How does a small helical protein grip a surface that is partly oily and partly charged? The target, a bacterial cold-shock protein, presents a site built mainly from strands, where exposed aromatic and aliphatic side chains lie among acidic and basic ones. A binder has to cover the nonpolar patches while giving nearby polar groups suitable partners.

Target sequence: MAGREQNQEPTERRDLFHQGIISKLFPSNNMGLVRTESGREVPFSFEFVVLLGEAKKPADLSEGQEVGYDLGWTSKGLRVTTIKAYPAPTPAAGDPSSEGEGSQGQDLPS

Starting design, a 64-residue minibinder: SDEELFDPDKLKEMIDILDSTMIKMKNAESEEEFKIYLKRYIEASKELIKYIKKAIKELKKKLQ

Computed backbone of the complex, before any changes:
């Protein structure tokens, strides 16, 4: 009946950010680098970058972190102008004392 | 060097950034978000204009 599932037009819920990784942070210089999917590293300024999502300040960023980002062509050249930090995995908060799971699956008495 | 009058890869990248910024403006959910992308669009446009003007100047010099 519904043969052509929604997969034929996967434009839903895509955010509009490129996907990359924070490759380096230089806190003493107030800057960092984002590695793009092509492997290119593009700088950003702690002072000017707009942070979205879970990061509120540059200290919230970590090397190796996957992020969404925007690019801008500025008077100083190509820069990452926005970094979006995605939510960390959600703990099993909606589960009733699901912690009964954890390491003690069934060996909890030990 | 040859002044790089028309580096197609750089020009394409500058244009792609303008296009993606315009898309972000169209999808802005607030006036503040819209203004952020508008400012970026203006800045990137100014850089593109400078690049093109420089290329034209070099071309005119070669025609001399």
């Amino acid at each position: 009946m519904a043969g052509r599932e929604q997969n034929q037009e996967p434009t839903e819920r895509r955010d509009l950010f490129h996907q990359g990784i924070i490759s380096k942070l230089f806190p003493s210089n107030n800057m960092g680098l984002v590695r793009t999917e092509s492997g290119r590293e593009v700088p950003f300024s702690f002072e000017f970058v707009v942070l979205l999502g879970e990061a509120k300040k540059p200290a919230d960023l970590s090397e190796g972190q996957e992020v969404g980002y925007d690019l801008g062509w500025t008077s100083k050249g190509l820069r990452v102008t926005t970094i979006k930090a995605y939510p960390a995995p959600t703990p099993a908060a909606g589960d009733p004392s699901s912690e009964g799971e954890g390491s003690q699956g069934q060996d909890l008495p030990s | 060097s040859d002044e790089e009058l028309f580096d197609p890869d750089k020009l394409k990248e500058m244009i792609d950034i303008l296009d993606s910024t315009m898309i972000k403006m169209k999808n802005a959910e607030s006036e503040e978000e819209f203004k952020i992308y508008l400012k970026r669009y203006i800045e990137a446009s100014k850089e593109l204009i400078k690049y093109i003007k420089k290329a034209i100047k070099e071309l005119k010099k070669k025609l001399q």

All structures and binding effects described here come from computation, not from experiment.

At the start, binder K10, E13, M14 and I17 in helix 1 gather around target W73, while binder K24 forms a salt bridge with target D70. In helix 2, binder R40 reaches target D70, T81 and T82, and binder E43 and E47 lie against the stretch from target W73 to S75. Each variant adds binder mutations to the parent, meaning the best design so far, and is compared with it.

What does K24R+A44G do to the starting design?

Result: The variant outperforms it in silico and becomes the parent. R24 keeps lysine's salt bridge to target D70 and hydrogen bond to the target L16 backbone, and now rests against target F17. Arginine's broad, flat tip may suit this mix of acid and aromatic ring, though the mutations are not tested separately. Position 44, in helix 2, only grazes target W73 before and after.

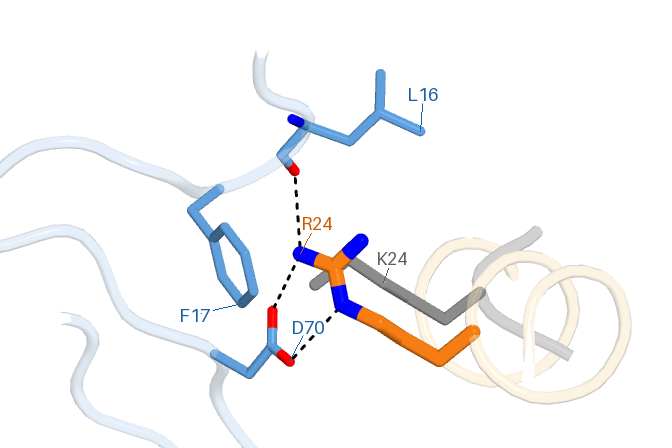
K24R beside target L16, F17 and D70, with the old side chain gray, the new one orange and the target's residues blue. These views use one predicted model apiece and draw its polar contacts as dashes; the text follows the consensus of the predictions, so the two can differ.

How does R40E+G44Q fare?

Result: It ranks far worse, with no reliable binding pose predicted. Binder R40 hydrogen-bonds to target T81 and T82 in the parent. Glutamate cannot donate those bonds and would bring negative charge near target D70, while glutamine at 44 might crowd target W73. Either could be responsible.

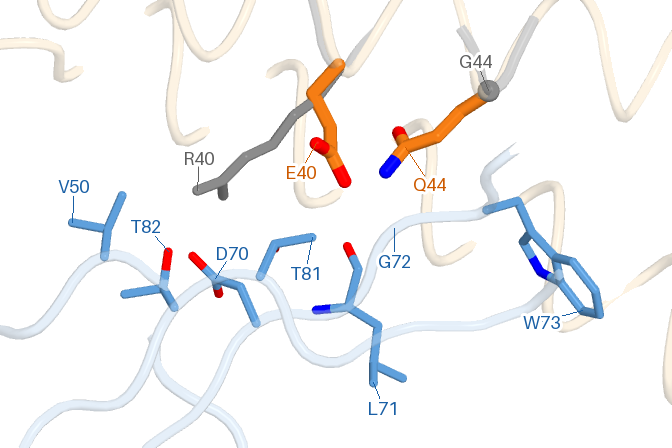
R40E+G44Q laid onto the parent's pose, with target residues including D70, W73, T81 and T82.

What about E13D+R24H+E43K?

Result: The combination is predicted to be deleterious. D13 touches target W73 instead of pairing with target R40. H24 hydrogen-bonds to target D70, but the salt bridge and the bond to the target L16 backbone are gone, as might be expected of a shorter, mostly neutral side chain. K43 loses glutamate's contact with target T74. The cost cannot be assigned to one mutation.

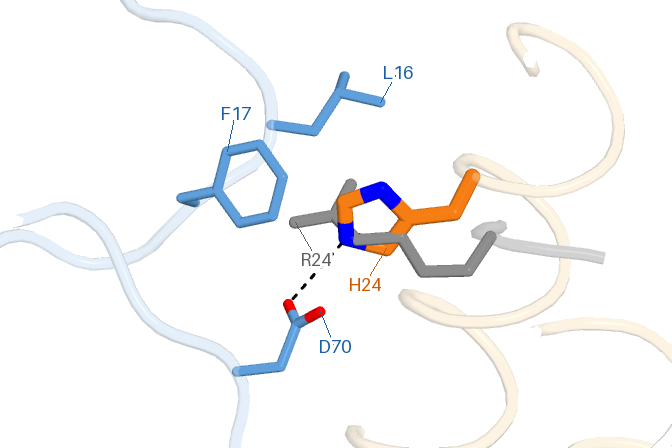
R24H with target L16, F17 and D70.

What happens with E47R alone?

Result: The mutation is computed to be strongly unfavorable, and the complex has no dependable pose. Binder E47 lies against target W73 and T74, so a longer, positive side chain may fit poorly there or be repelled by nearby target K76.

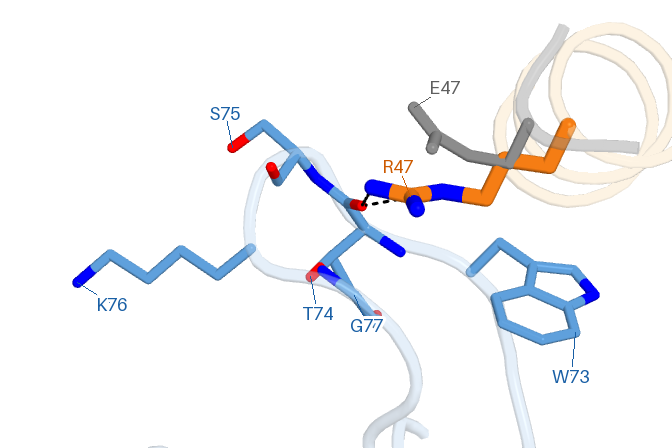
E47R beside the target stretch from W73 to G77.

Where does M14Q+R24H+E43K rank?

Result: It ranks far worse than the parent, and its placement on the target is uncertain. The earlier variant containing R24H+E43K still docked, which casts suspicion on M14Q: a polar amide replaces the methionine that covers part of target W73. That variant also carried E13D, so the comparison is only suggestive.

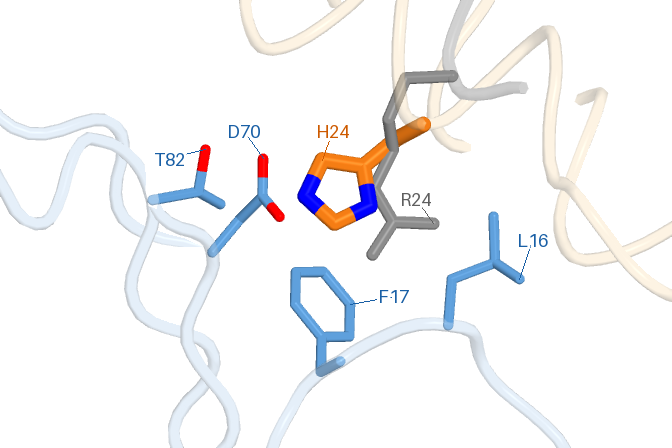
R24H with target L16, F17, D70 and T82.

What is the effect of D9G+E13D+I17V, all in helix 1?

Result: The variant is predicted to bind more tightly and is carried forward. The pose shifts. D13 keeps glutamate's salt bridge to target R40, adds hydrogen bonds to target T36 and S38, and touches target L71. Position 9, previously without a steady contact, hydrogen-bonds through its backbone to target S38, and V17 meets target G72 as well as L71. Binder R24 loses its hold on target L16.

Smaller side chains may let the helix settle closer to the target's T36 to R40 segment. Since E13D also appeared in a lower-ranked variant, any benefit from it seems to depend on the accompanying mutations.

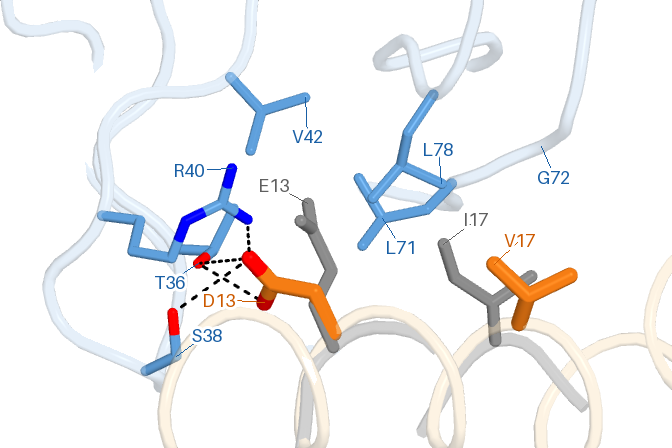
E13D+I17V, with the old binder laid onto the new pose and target residues including T36, S38, R40, L71 and G72.

How does D19L+R24W compare with this parent?

Result: It underperforms by a wide margin in silico. Binder L19 cannot make aspartate's hydrogen bond to target H18. W24 lies against target L16 and F17 but gives up the salt bridge to target D70, and binder G9 loses its bond to target S38. The added nonpolar surface apparently fails to repay the lost polar pairings.

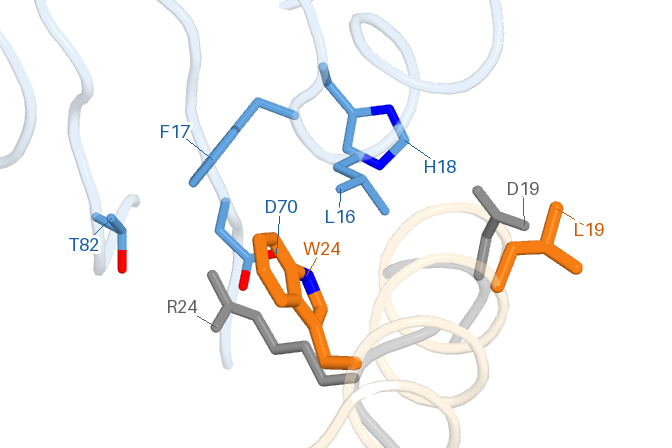
D19L+R24W with target L16, F17, H18, D70 and T82.

What does K10F do?

Result: This mutation is predicted to be beneficial and joins the parent. Lysine touched only target R40, whereas phenylalanine also contacts target W73 and L78. The ring plausibly fills a nonpolar corner while removing a positive charge beside the target's arginine. Farther along helix 1, binder R24 regains its bond to the target L16 backbone.

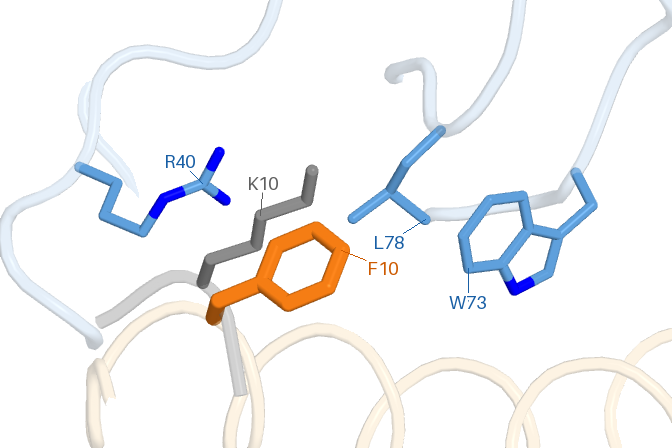
K10F among target R40, W73 and L78.

And R24E?

Result: The variant ranks far worse, and no convincing pose emerges. Binder R24 pairs with target D70, donates a hydrogen bond to the target L16 backbone and rests on target F17. Glutamate would set acid against acid and could not donate that bond. As a lone mutation, it shows that the prediction is very sensitive to this position.

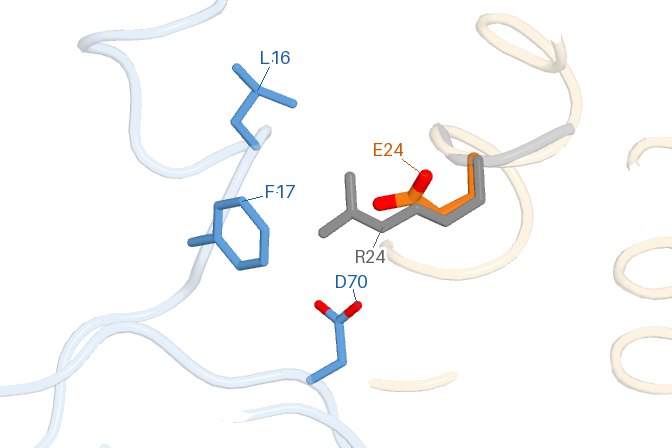
R24E laid onto the parent's pose, with target L16, F17 and D70.

What comes of D16A+R24H?

Result: Weaker binding is predicted. Binder A16 removes a negative charge near target E37 and gains a backbone hydrogen bond to target H18, but binder K12 loses its salt bridge to that same E37. H24 again offers target D70 a hydrogen bond in place of a salt bridge. The lost charge pairs may outweigh the gains.

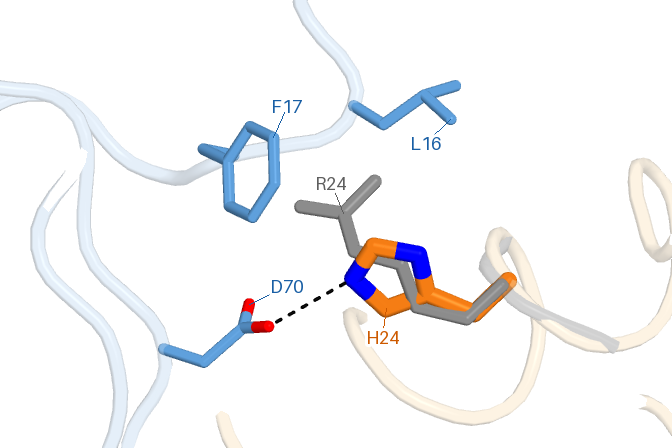
R24H with target L16, F17 and D70, the old binder laid onto the new pose.

How does L5G+T21A+I23A perform?

Result: It is computed to be favorable and becomes the parent. Position 5, in a loop, and position 21, in helix 1, have no steady target contact before or after, and A23 touches target L16 as isoleucine did. These contacts do not explain the gain. Nearby, binder S20 now hydrogen-bonds to target D70 and binder R24 packs against it, perhaps because alanine favors the helix or lets it sit more snugly.

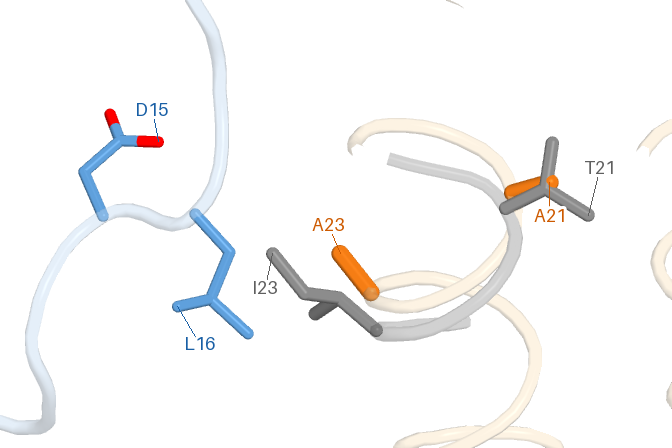
T21A+I23A near target D15 and L16.

What follows from D16A+E32K?

Result: The pair underperforms the parent in silico. Binder A16 still touches target H18, and position 32 in helix 2 stays clear of the target. Binder K12 again loses its salt bridge to target E37, while binder R24 and R40 lose hydrogen bonds to the target's L16 backbone and T81, respectively. Binder D16 may help position K12 despite its own closeness to target E37, though D16A is not tested alone.

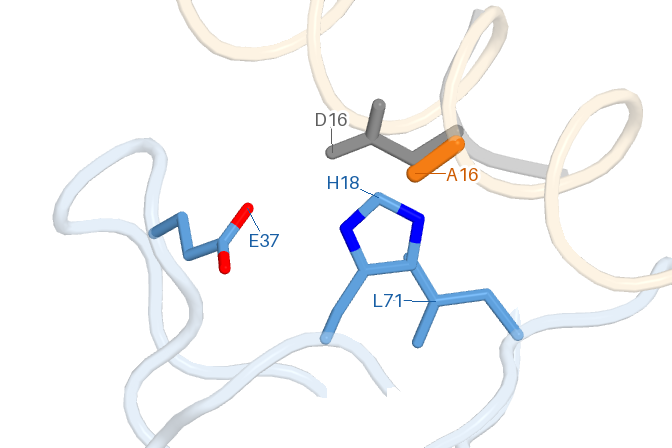
D16A with target H18, E37 and L71.

What is the effect of E33T?

Result: It is predicted to be neutral, and the parent is retained. Neither side chain at this helix 2 position makes steady contact with the target, which probably explains the tolerance. Binder R24 loses its packing against target D70 but keeps the salt bridge.

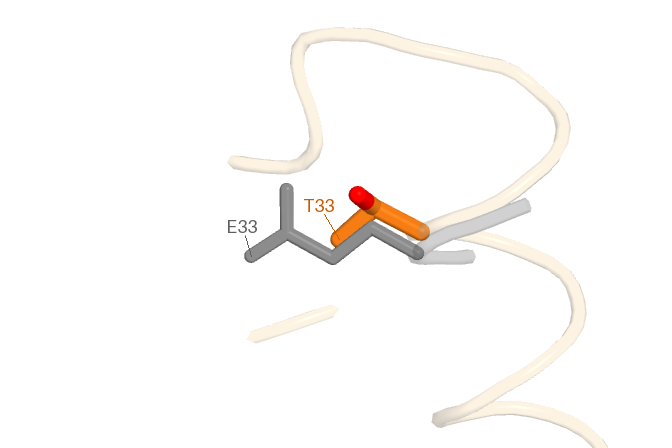
E33T, with no target residue close enough to be drawn.

How does R24V+E47S fare?

Result: The variant is computed to be highly unfavorable, with no trustworthy pose. Valine lacks the reach and charge that let binder R24 pair with target D70, and serine may be too short to replace binder E47 against target W73. Their separate costs are unknown.

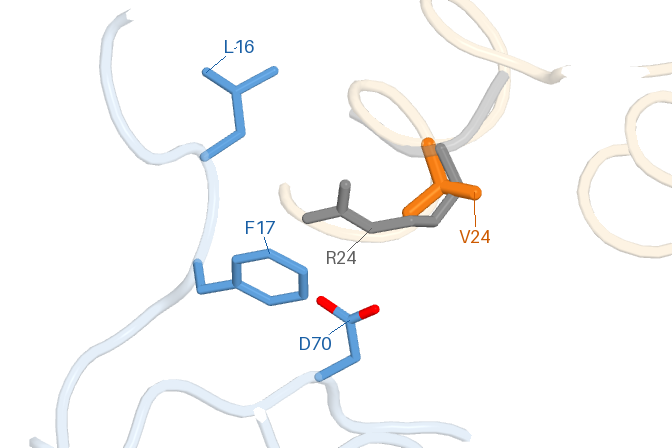
R24V laid onto the parent's pose, with target L16, F17 and D70.

What about S1P+D16A+R24H?

Result: It ranks worse. The binder's first residue has no steady target contact in either form, and A16 stays against target H18. H24 again only hydrogen-bonds to target D70, and the salt bridge between binder K12 and target E37 disappears, as in every variant with D16A. The recurring loss of charge pairs is a plausible cause.

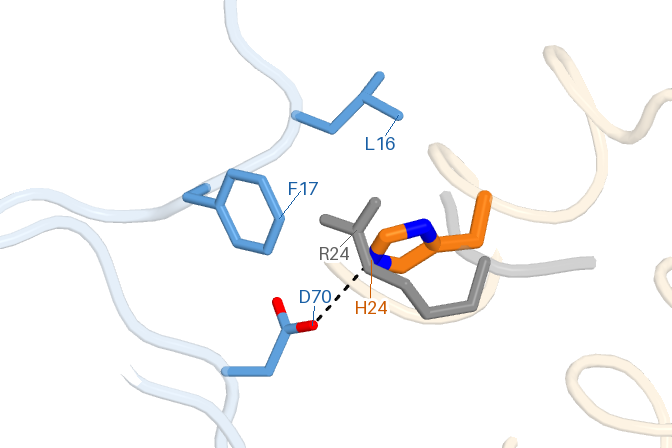
R24H beside target L16, F17 and D70.

What does D13Y+S20F do?

Result: Much weaker binding is predicted, and the pose is left unresolved. In the parent, binder D13 engages target T36, S38 and R40, while binder S20 hydrogen-bonds to target D70. Bulky rings would probably disrupt these pairings and crowd the interface, though either mutation could dominate.

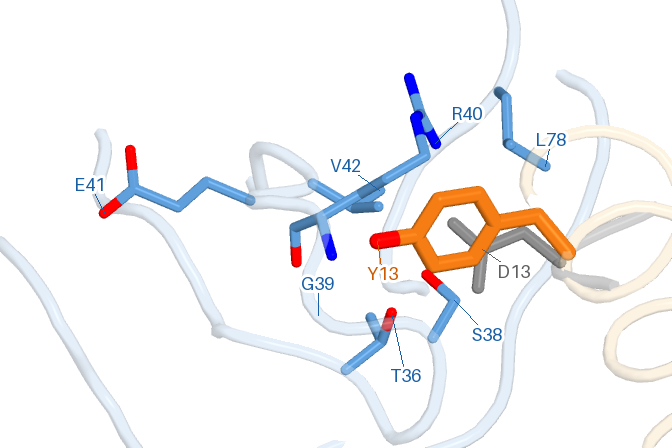
D13Y laid onto the parent's pose, with target residues including T36, S38 and R40.

The best design overall carries L5G+D9G+K10F+E13D+I17V+T21A+I23A+K24R+A44G. It ranks far better than the start in silico, and its interface is predicted with confidence.

Final sequence: SDEEGFDPGFLKDMIDVLDSAMARMKNAESEEEFKIYLKRYIEGSKELIKYIKKAIKELKKKLQ

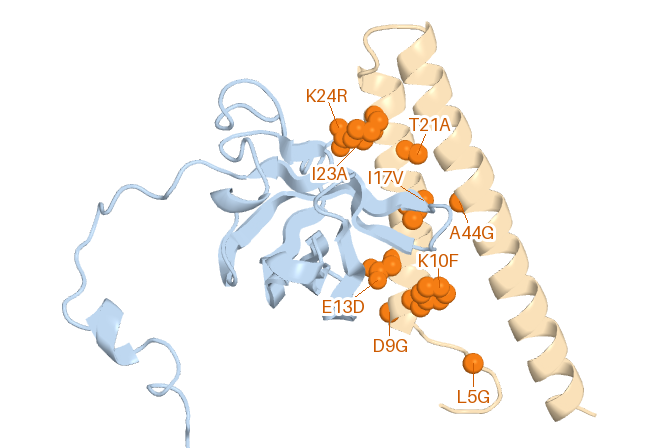
The final complex, with the target pale blue, the binder pale orange and side chains that differ from the start as orange spheres.

What does this target want from a binder? The predictions favor a first helix with nonpolar side chains over the target's hydrophobic patch: an aromatic ring at 10 against target R40, W73 and L78, methionine at 14 on target W73, and a compact valine at 17 over target L71 and G72. Around these they favor matched polar partners: a short acid at 13 for target T36, S38 and R40, lysine at 12 for target E37, aspartates at 16 and 19 beside target H18, and serine at 20 and arginine at 24 for target D70. In helix 2, they favor keeping binder R40 by target T81 and binder E47 by target W73.

The clearest things to avoid, each supported by a single mutation, are an acid at binder position 24 and arginine at 47. Variants with other changes argue more tentatively against neutral residues at 24, an acid at 40, glutamine at 14, alanine at 16 and bulky nonpolar replacements for the binder's polar contacts at 13, 19 and 20.